# Fitting a minibinder to a Morganella Sel1 repeat protein

How can a small protein cover exposed aromatic and aliphatic side chains while accommodating the charges beside them? This helical site on a Sel1 repeat family protein from Morganella poses that problem for a 67-residue minibinder. Every outcome comes from comparing modelled complexes, so structures and effects alike are computed rather than measured.

Target: MQNIELLNIKAIQGETNAQFLLGTLYLTGRYGVKKDIEKGKYYLRIAAGKGDSDAKRFLALQYYNEKDYIEFLTLFYEYCRDIIEQSAE

Starting binder: MLSEEEEEELAERLKELFEGEKFDEYVAVVKERTGSDDSVEEIKRLFRSAKRGFLSALTPKFRRLLR

Modelled complex:
């Protein structure tokens, strides 16, 4: 990863792709990022709230790993609706 | 990030959840939480139709974003 500091700045500025990527890095603890599940979920919730479908998938996966099936299926439903609405043109 | 083995395990566990005794109860809670007009049966069909796309896209996009 070339610059975690730049990624963090972009995420704070509200760039959705940066929020998604930073969230996944906090969930995994890769590329010199200290693993922090709550920070990962925080940023993924922000990106998911903006309609980022991959953020919804990764956040849902985290809930599934925690055995929080209601939270998982809630996000899975929202992901499914997003896909249908995107293809209903 | 999911390896191929982890994706296969996730697919099997997802199948267990969808076939489990509590699935209808979970879907009813999801319907209530989201305020959906879809019936429980419609939501279940939606999950089944979207499962393939949900699973198949988890790994490749993450790798691309990390480059």
């Amino acid at each position: 990863m070339q610059n975690i500091e730049l990624l963090n700045i972009k995420a704070i500025q509200g760039e959705t792709n940066a929020q998604f990527l930073l969230g996944t890095l906090y969930l995994t603890g890769r590329y010199g990022v200290k693993k922090d599940i709550e920070k990962g979920k925080y940023y993924l919730r922000i990106a998911a709230g903006k309609g980022d479908s991959d953020a919804k998938r990764f956040l849902a996966l985290q809930y599934y790993n925690e055995k929080d099936y209601i939270e998982f299926l809630t996000l899975f439903y929202e992901y499914c609706r997003d896909i249908i609405e995107q293809s209903a043109e | 990030m999911l390896s191929e083995e982890e994706e296969e395990e996730l697919a099997e566990r997802l199948k267990e959840l969808f076939e489990g005794e509590k699935f209808d109860e979970y879907v009813a809670v999801v319907k209530e939480r989201t305020g959906s007009d879809d019936s429980v049966e419609e939501i279940k069909r939606l999950f089944r139709s979207a499962k393939r796309g949900f699973l198949s896209a988890l790994t490749p996009k993450f790798r691309r974003l990390l480059r």

Each variant modifies the template, the best design so far, and only improvements are carried forward. Residues belong to the binder unless marked as the target's.

## 1. Val30Phe + Ala57Leu + Phe62Ile

Val30 touches target Leu73, Thr74 and Tyr77, Ala57 grazes target Arg57, and Phe62 meets target Thr24 and Phe58. Do these swaps strengthen predicted binding?

Prediction: No, modelled binding gets far weaker. No reliable pose emerges; a ring may overcrowd position 30.

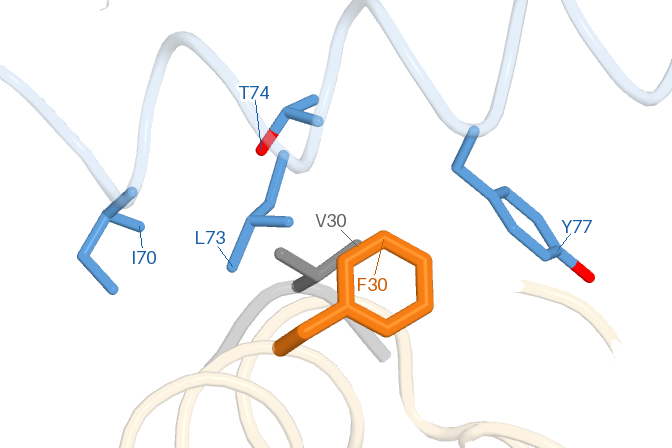
Val30Phe (old side chain gray, new orange) beside target Leu73, Thr74 and Tyr77 (blue). The close-ups each come from a single predicted structure, whose polar contacts are dashed; a bond that most other predictions lack is treated as absent in the text.

## 2. Leu10Tyr + Arg13Lys + Arg33Ile

Leu10 and Arg13 contact target Tyr64, while Arg33 forms a salt bridge with target Glu71. Is this combination favourable or unfavourable?

Prediction: Strongly unfavourable. The binder's placement becomes uncertain, perhaps partly because isoleucine cannot pair with a charge.

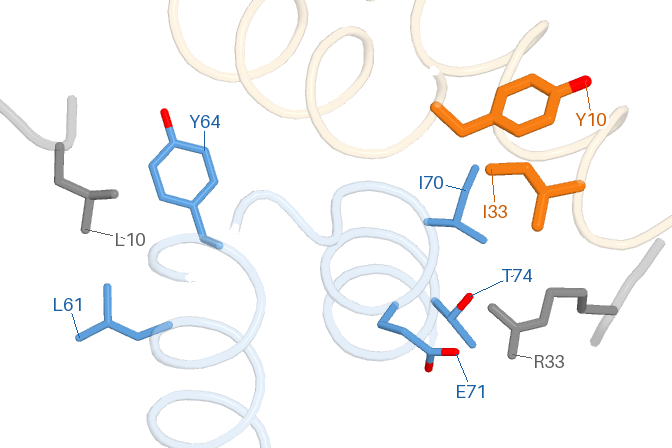
Arg33Ile and Leu10Tyr overlaid on the template's pose, with target Tyr64 and Glu71.

## 3. Leu2Tyr + Arg13Tyr + Phe54Tyr

Leu2 brushes target Leu61, Arg13 meets target Tyr64, and Phe54 nestles among target Phe72, Phe76 and Tyr79. Which way does predicted affinity shift?

Prediction: Downward. Tyr13 adds aromatic contacts, but Tyr54 loses target Phe72, and Leu17 and Phe18 shed packing. A hydroxyl may suit position 54's greasy surroundings poorly.

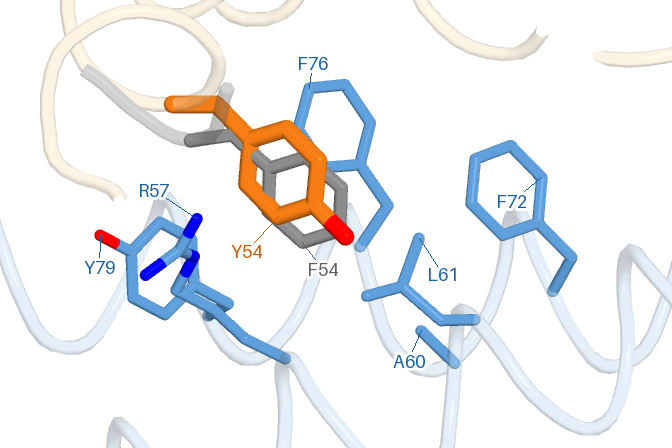
Phe54Tyr among target Phe72, Phe76 and Tyr79.

## 4. Leu17Met + Tyr26Phe + Arg33Ala

Leu17 and Tyr26 lie against target Tyr69; Arg33 bonds to target Glu71 and Thr74. Do these swaps strengthen modelled binding?

Prediction: No, expected binding weakens sharply, with no dependable pose. Losing Arg33's polar bonds is again a plausible cause.

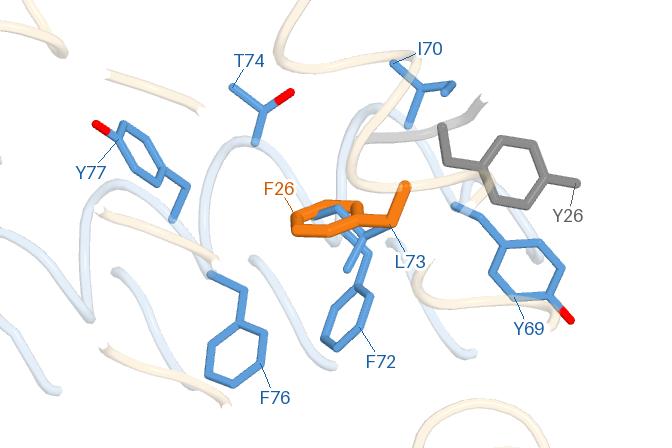
Tyr26Phe overlaid on the template's pose, with target Tyr69, Ile70 and Leu73.

## 5. Arg13Lys + Tyr26Phe + Leu58Phe

Arg13 touches target Tyr64, Tyr26 target Tyr69, Ile70 and Leu73, and Leu58 target Arg57. Are these swaps favourable or unfavourable?

Prediction: Strongly unfavourable. Two swaps look conservative, yet no convincing complex forms, leaving no contacts to explain the loss.

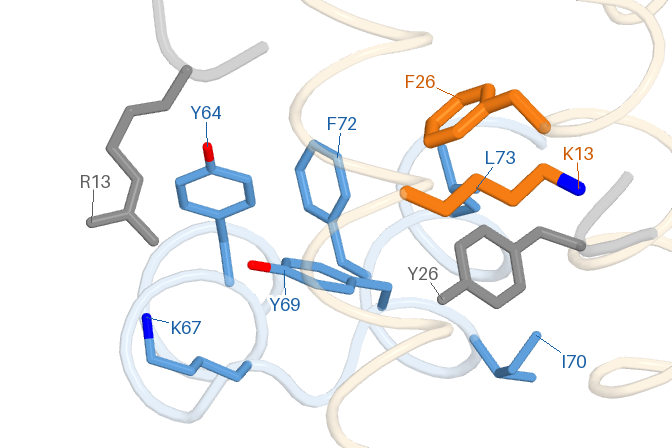
Tyr26Phe and Arg13Lys overlaid on the template's pose, with target Tyr64 and Tyr69.

## 6. Ala50Asn + Leu58Gln + Leu65Phe

Ala50 rests on target Phe76 and Cys80, Leu58 on target Arg57, and Leu65 on target Phe20. Which way does computed affinity move?

Prediction: Upward, making this the template. Asn50 keeps alanine's partners, Gln58 disengages, and Phe65 meets target Leu21. The ring may suit that hydrophobic patch, though no swap is isolated.

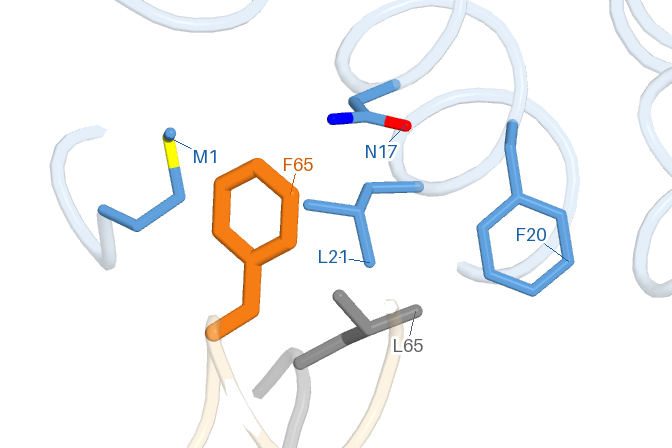
Leu65Phe near target Phe20 and Leu21.

## 7. Arg13Ala + Leu14Ala

Both helix 1 residues contact target Tyr64, and Leu14 also reaches target Phe72. Does trimming them strengthen predicted binding?

Prediction: No, modelled binding stays about the same, and the template stands. Both alanines make backbone hydrogen bonds to target Tyr64; new packing by Phe18, Phe54 and Leu55 may offset the lost bulk.

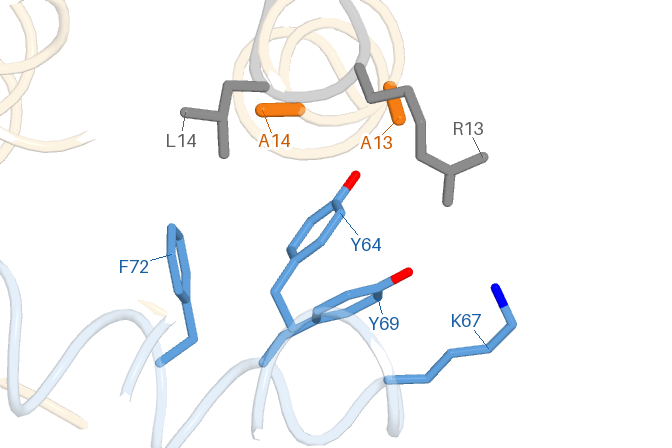
Arg13Ala and Leu14Ala beside target Tyr64 and Phe72.

## 8. Phe23Glu + Ala57Pro + Arg64Glu

Phe23 covers target Leu73, Ala57 skims target Arg57, and Arg64 has no regular partner. Is this set favourable or unfavourable?

Prediction: Strongly unfavourable. Neither glutamate engages steadily, and Pro57 remains peripheral. Lost hydrophobic cover or a stiffened loop could be responsible.

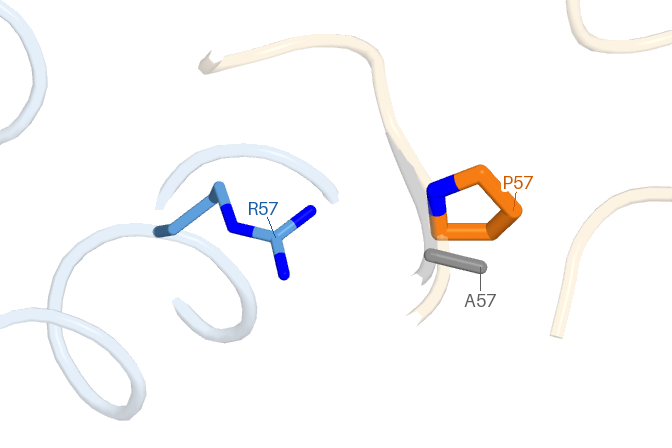
Ala57Pro near target Arg57, with the template overlaid on the new pose.

## 9. Leu14Glu + Leu17Ile + Lys61Val

Both leucines touch target Phe72; Lys61 pairs with target Asp52. Which way does expected affinity shift?

Prediction: Neither direction, so the template stays. Glu14 makes little contact, while Ile17 gains target Tyr64 and Leu73 and Val61 finds target Phe58. Gains and losses may cancel.

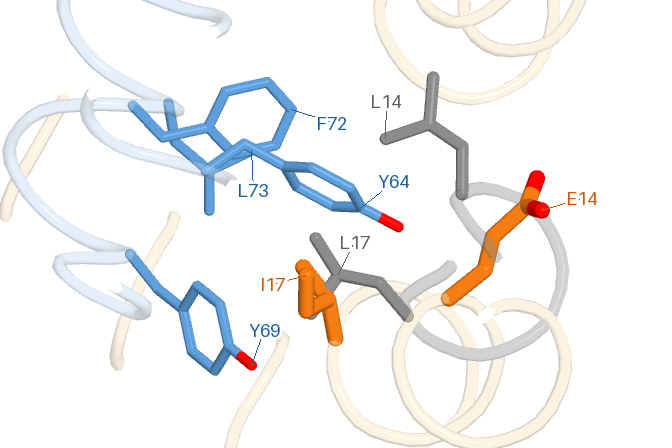
Leu17Ile and Leu14Glu beside target Tyr64, Tyr69 and Leu73.

## 10. Ala28Lys + Leu46Ile

Ala28 lacks a steady partner; Leu46, in helix 3, touches target Tyr77 and Ile84. Is this pair favourable or unfavourable?

Prediction: Favourable, and both swaps join the template. Ile46 contacts target Cys80 and Ile84, Lys28 stays free, and Leu55 gains a backbone hydrogen bond to target Arg57. The binder may seat better, through either swap.

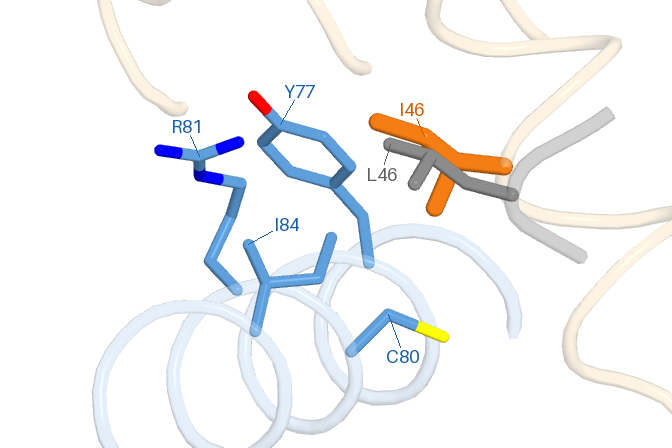
Leu46Ile with target Tyr77, Cys80 and Ile84.

## 11. Phe54Glu + Pro60Ser + Arg63Phe

Phe54 fills a pocket including target Leu61, Phe72 and Phe76; Pro60 grazes target Asp54, and Arg63 is unengaged. Do these swaps strengthen computed binding?

Prediction: No, expected binding is far weaker, with no trustworthy pose. Burying glutamate in a hydrophobic pocket is the likeliest cost.

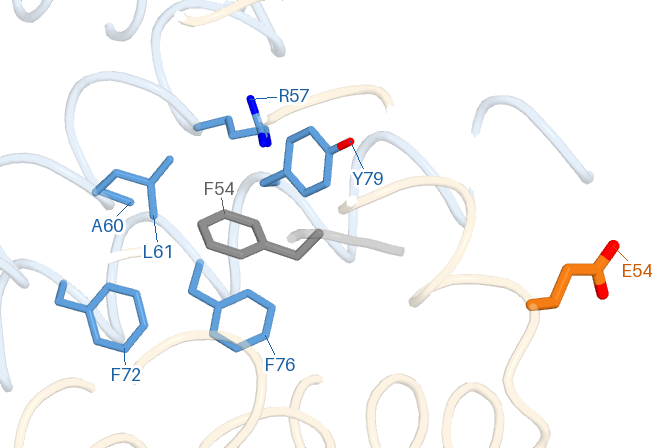
Phe54Glu overlaid on the template's pose, among target Leu61, Phe72 and Phe76.

## 12. Asn50Ala + Phe65Leu

Asn50 touches target Cys80; Phe65 now spans target Gln2, Ile4, Leu7, Leu25 and Tyr31. Is restoring the starting residues favourable or unfavourable?

Prediction: Strongly unfavourable. Ala50 retains target Cys80, but Leu65 only brushes target Leu21. That implicates the ring without excluding a role for Asn50.

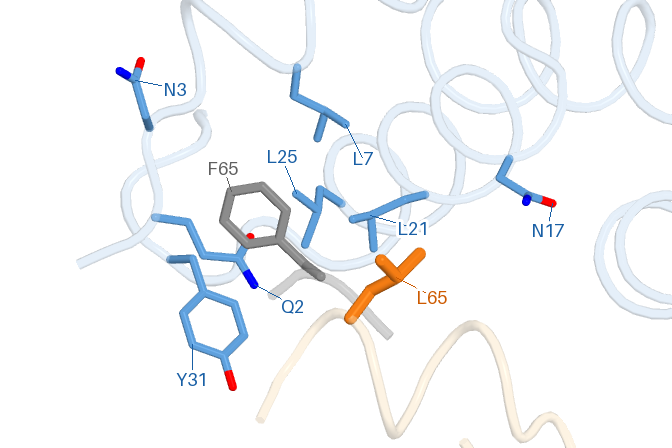
Phe65Leu with target Leu7, Leu21, Leu25 and Tyr31.

## 13. Leu14Ile + Tyr26Thr

Leu14 contacts target Tyr64 and Phe72; Tyr26 covers target Tyr69, Ile70 and Leu73. Which way does predicted affinity go?

Prediction: Steeply downward. Ile14 keeps only target Phe72, and Thr26 only target Leu73. Since position 14 tolerates alanine and glutamate in earlier variants, the missing ring seems the likelier cause.

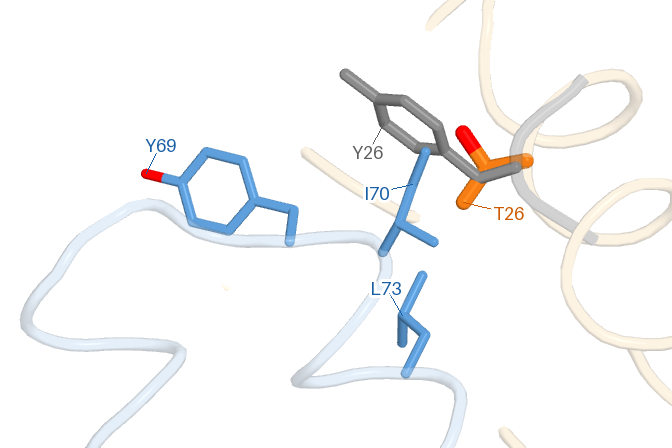
Tyr26Thr beside target Tyr69, Ile70 and Leu73.

## 14. Asp38Lys + Phe65Leu + Arg67Met

Asp38 bonds to target Tyr77 and Arg81, Phe65 covers the target's N-terminal patch, and Arg67 skims target Met1 and Gln2. Do these swaps strengthen modelled binding?

Prediction: No, expected binding weakens. Lys38 loses both bonds, and Leu65 and Met67 lack stable contacts. Repulsion from target Arg81 may compound the lost packing.

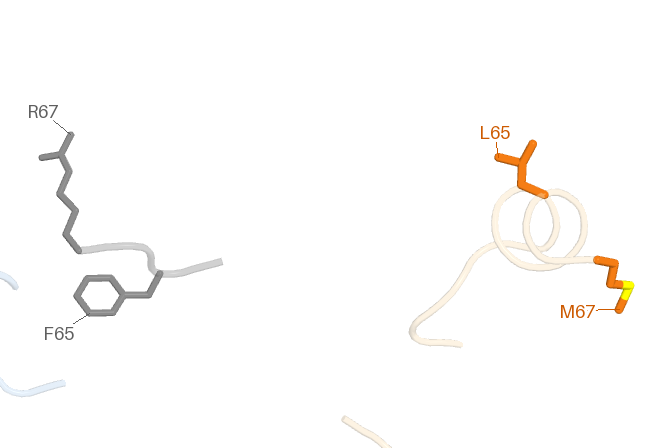
Phe65Leu and Arg67Met, with the template overlaid and no target residue close enough to draw.

## 15. Arg13Phe + Lys51Ala + Phe62Leu

Arg13 now just grazes target Tyr64, Lys51 brushes target Phe76, and Phe62 has no steady partner. Are these swaps favourable or unfavourable?

Prediction: Favourable, giving a new template. Phe13 meets target Tyr64, Tyr69 and Phe72, Leu62 engages target Leu21 and Phe58, and Ala51 stays marginal. Added hydrophobic packing probably helps, although Tyr13 has the same partners in the unfavourable variant 3.

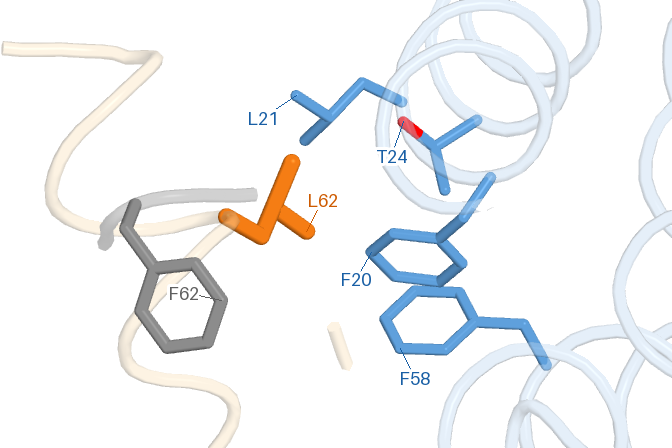
Phe62Leu near target Leu21 and Phe58, with the earlier binder overlaid.

## 16. Phe54Tyr + Phe65Leu + Leu66Tyr

Phe54 occupies its pocket, Phe65 touches target Leu7, Leu21 and Leu25, and Leu66 meets target Tyr31. Which way does computed affinity shift?

Prediction: Far downward. Tyr54 moves to target Tyr79, Cys80 and Ile83, Leu65 loses target Leu7, and Tyr66 preserves leucine's contacts. The pocket again appears to disfavour a hydroxyl.

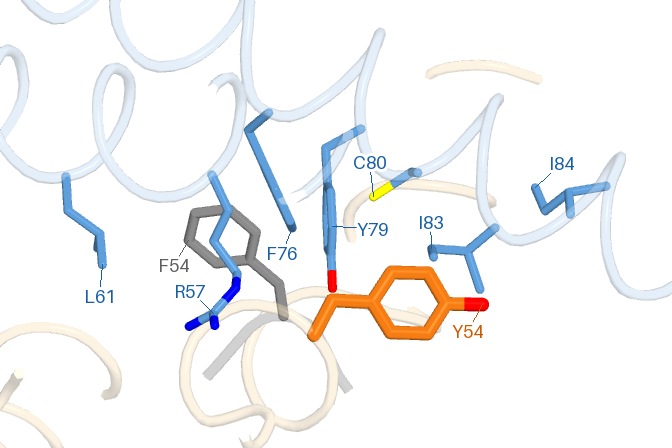
Phe54Tyr with target Phe76, Tyr79, Cys80 and Ile83.

## 17. Leu55Phe + Lys61Arg

Leu55 makes a backbone hydrogen bond to target Arg57; Lys61 pairs with target Asp52 and Asp54. Do these swaps strengthen predicted binding?

Prediction: No, modelled binding weakens. Those bonds survive and Phe55 reaches target Leu61, Tyr64 and Phe72, but Leu2 and Leu14 lose packing. The ring may displace its neighbours.

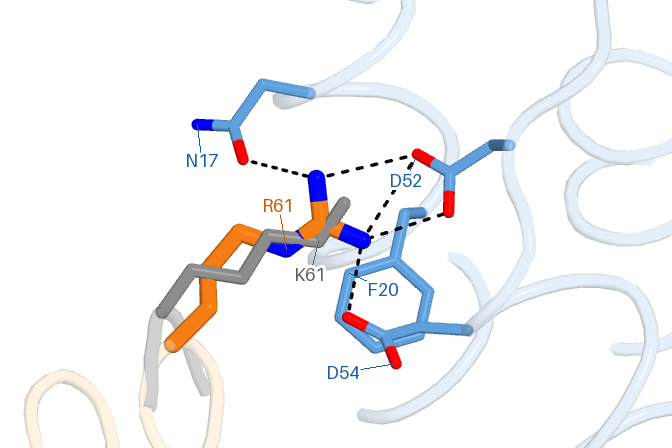
Lys61Arg beside target Asn17, Asp52 and Asp54.

## 18. Leu10Phe + Ala51Met

Leu10 rests on target Tyr64; Ala51 skims target Phe76. Is enlarging them favourable or unfavourable?

Prediction: Unfavourable. Phe10 adds target Leu61 and Phe72, Met51 gains nothing, and Leu2 and Leu14 again lose contacts, suggesting competition for space.

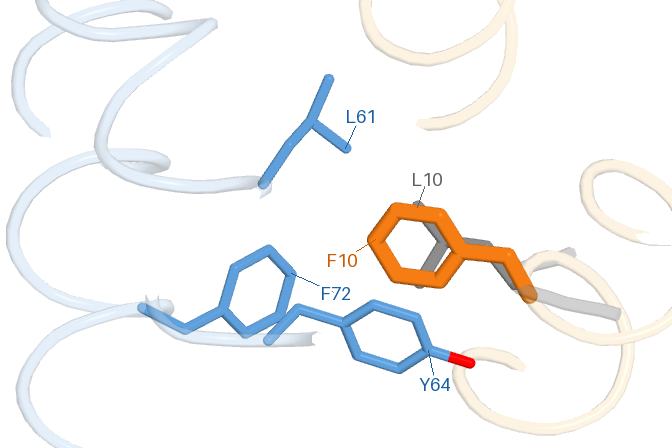
Leu10Phe among target Leu61, Tyr64 and Phe72.

## What this target wants

Variant 15 is the best design, predicted to bind far better than the start. It carries Arg13Phe + Ala28Lys + Leu46Ile + Ala50Asn + Lys51Ala + Leu58Gln + Phe62Leu + Leu65Phe.

Final binder: MLSEEEEEELAEFLKELFEGEKFDEYVKVVKERTGSDDSVEEIKRIFRSNARGFLSAQTPKLRRFLR

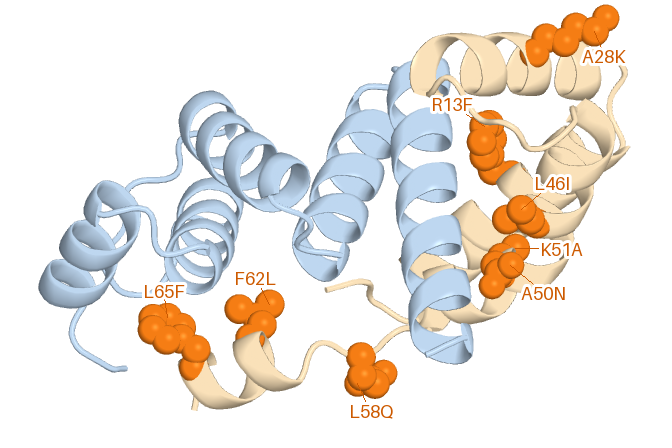
The final complex, with the target pale blue, the binder pale orange and changed side chains as orange spheres.

Because swaps always come in groups, individual preferences are inferred. The predictions favour phenylalanine at 54 in the central pocket and at 65 against the target's N-terminal leucines, with Phe13 and Tyr26 covering the stretch from target Tyr64 to Leu73. Hydrophobic Val30, Ile46, Phe47 and Leu62 extend that surface. Complementary charges border it: Arg33 for target Glu71, Asp38 for target Arg81, and the seemingly more replaceable Lys61 for target Asp52 and Asp54.

The predictions disfavour combinations that add polarity at 23 or 54, shrink 26 or 65, remove the charge pairs at 33 or 38, or put bulky rings at 10, 30 or 55.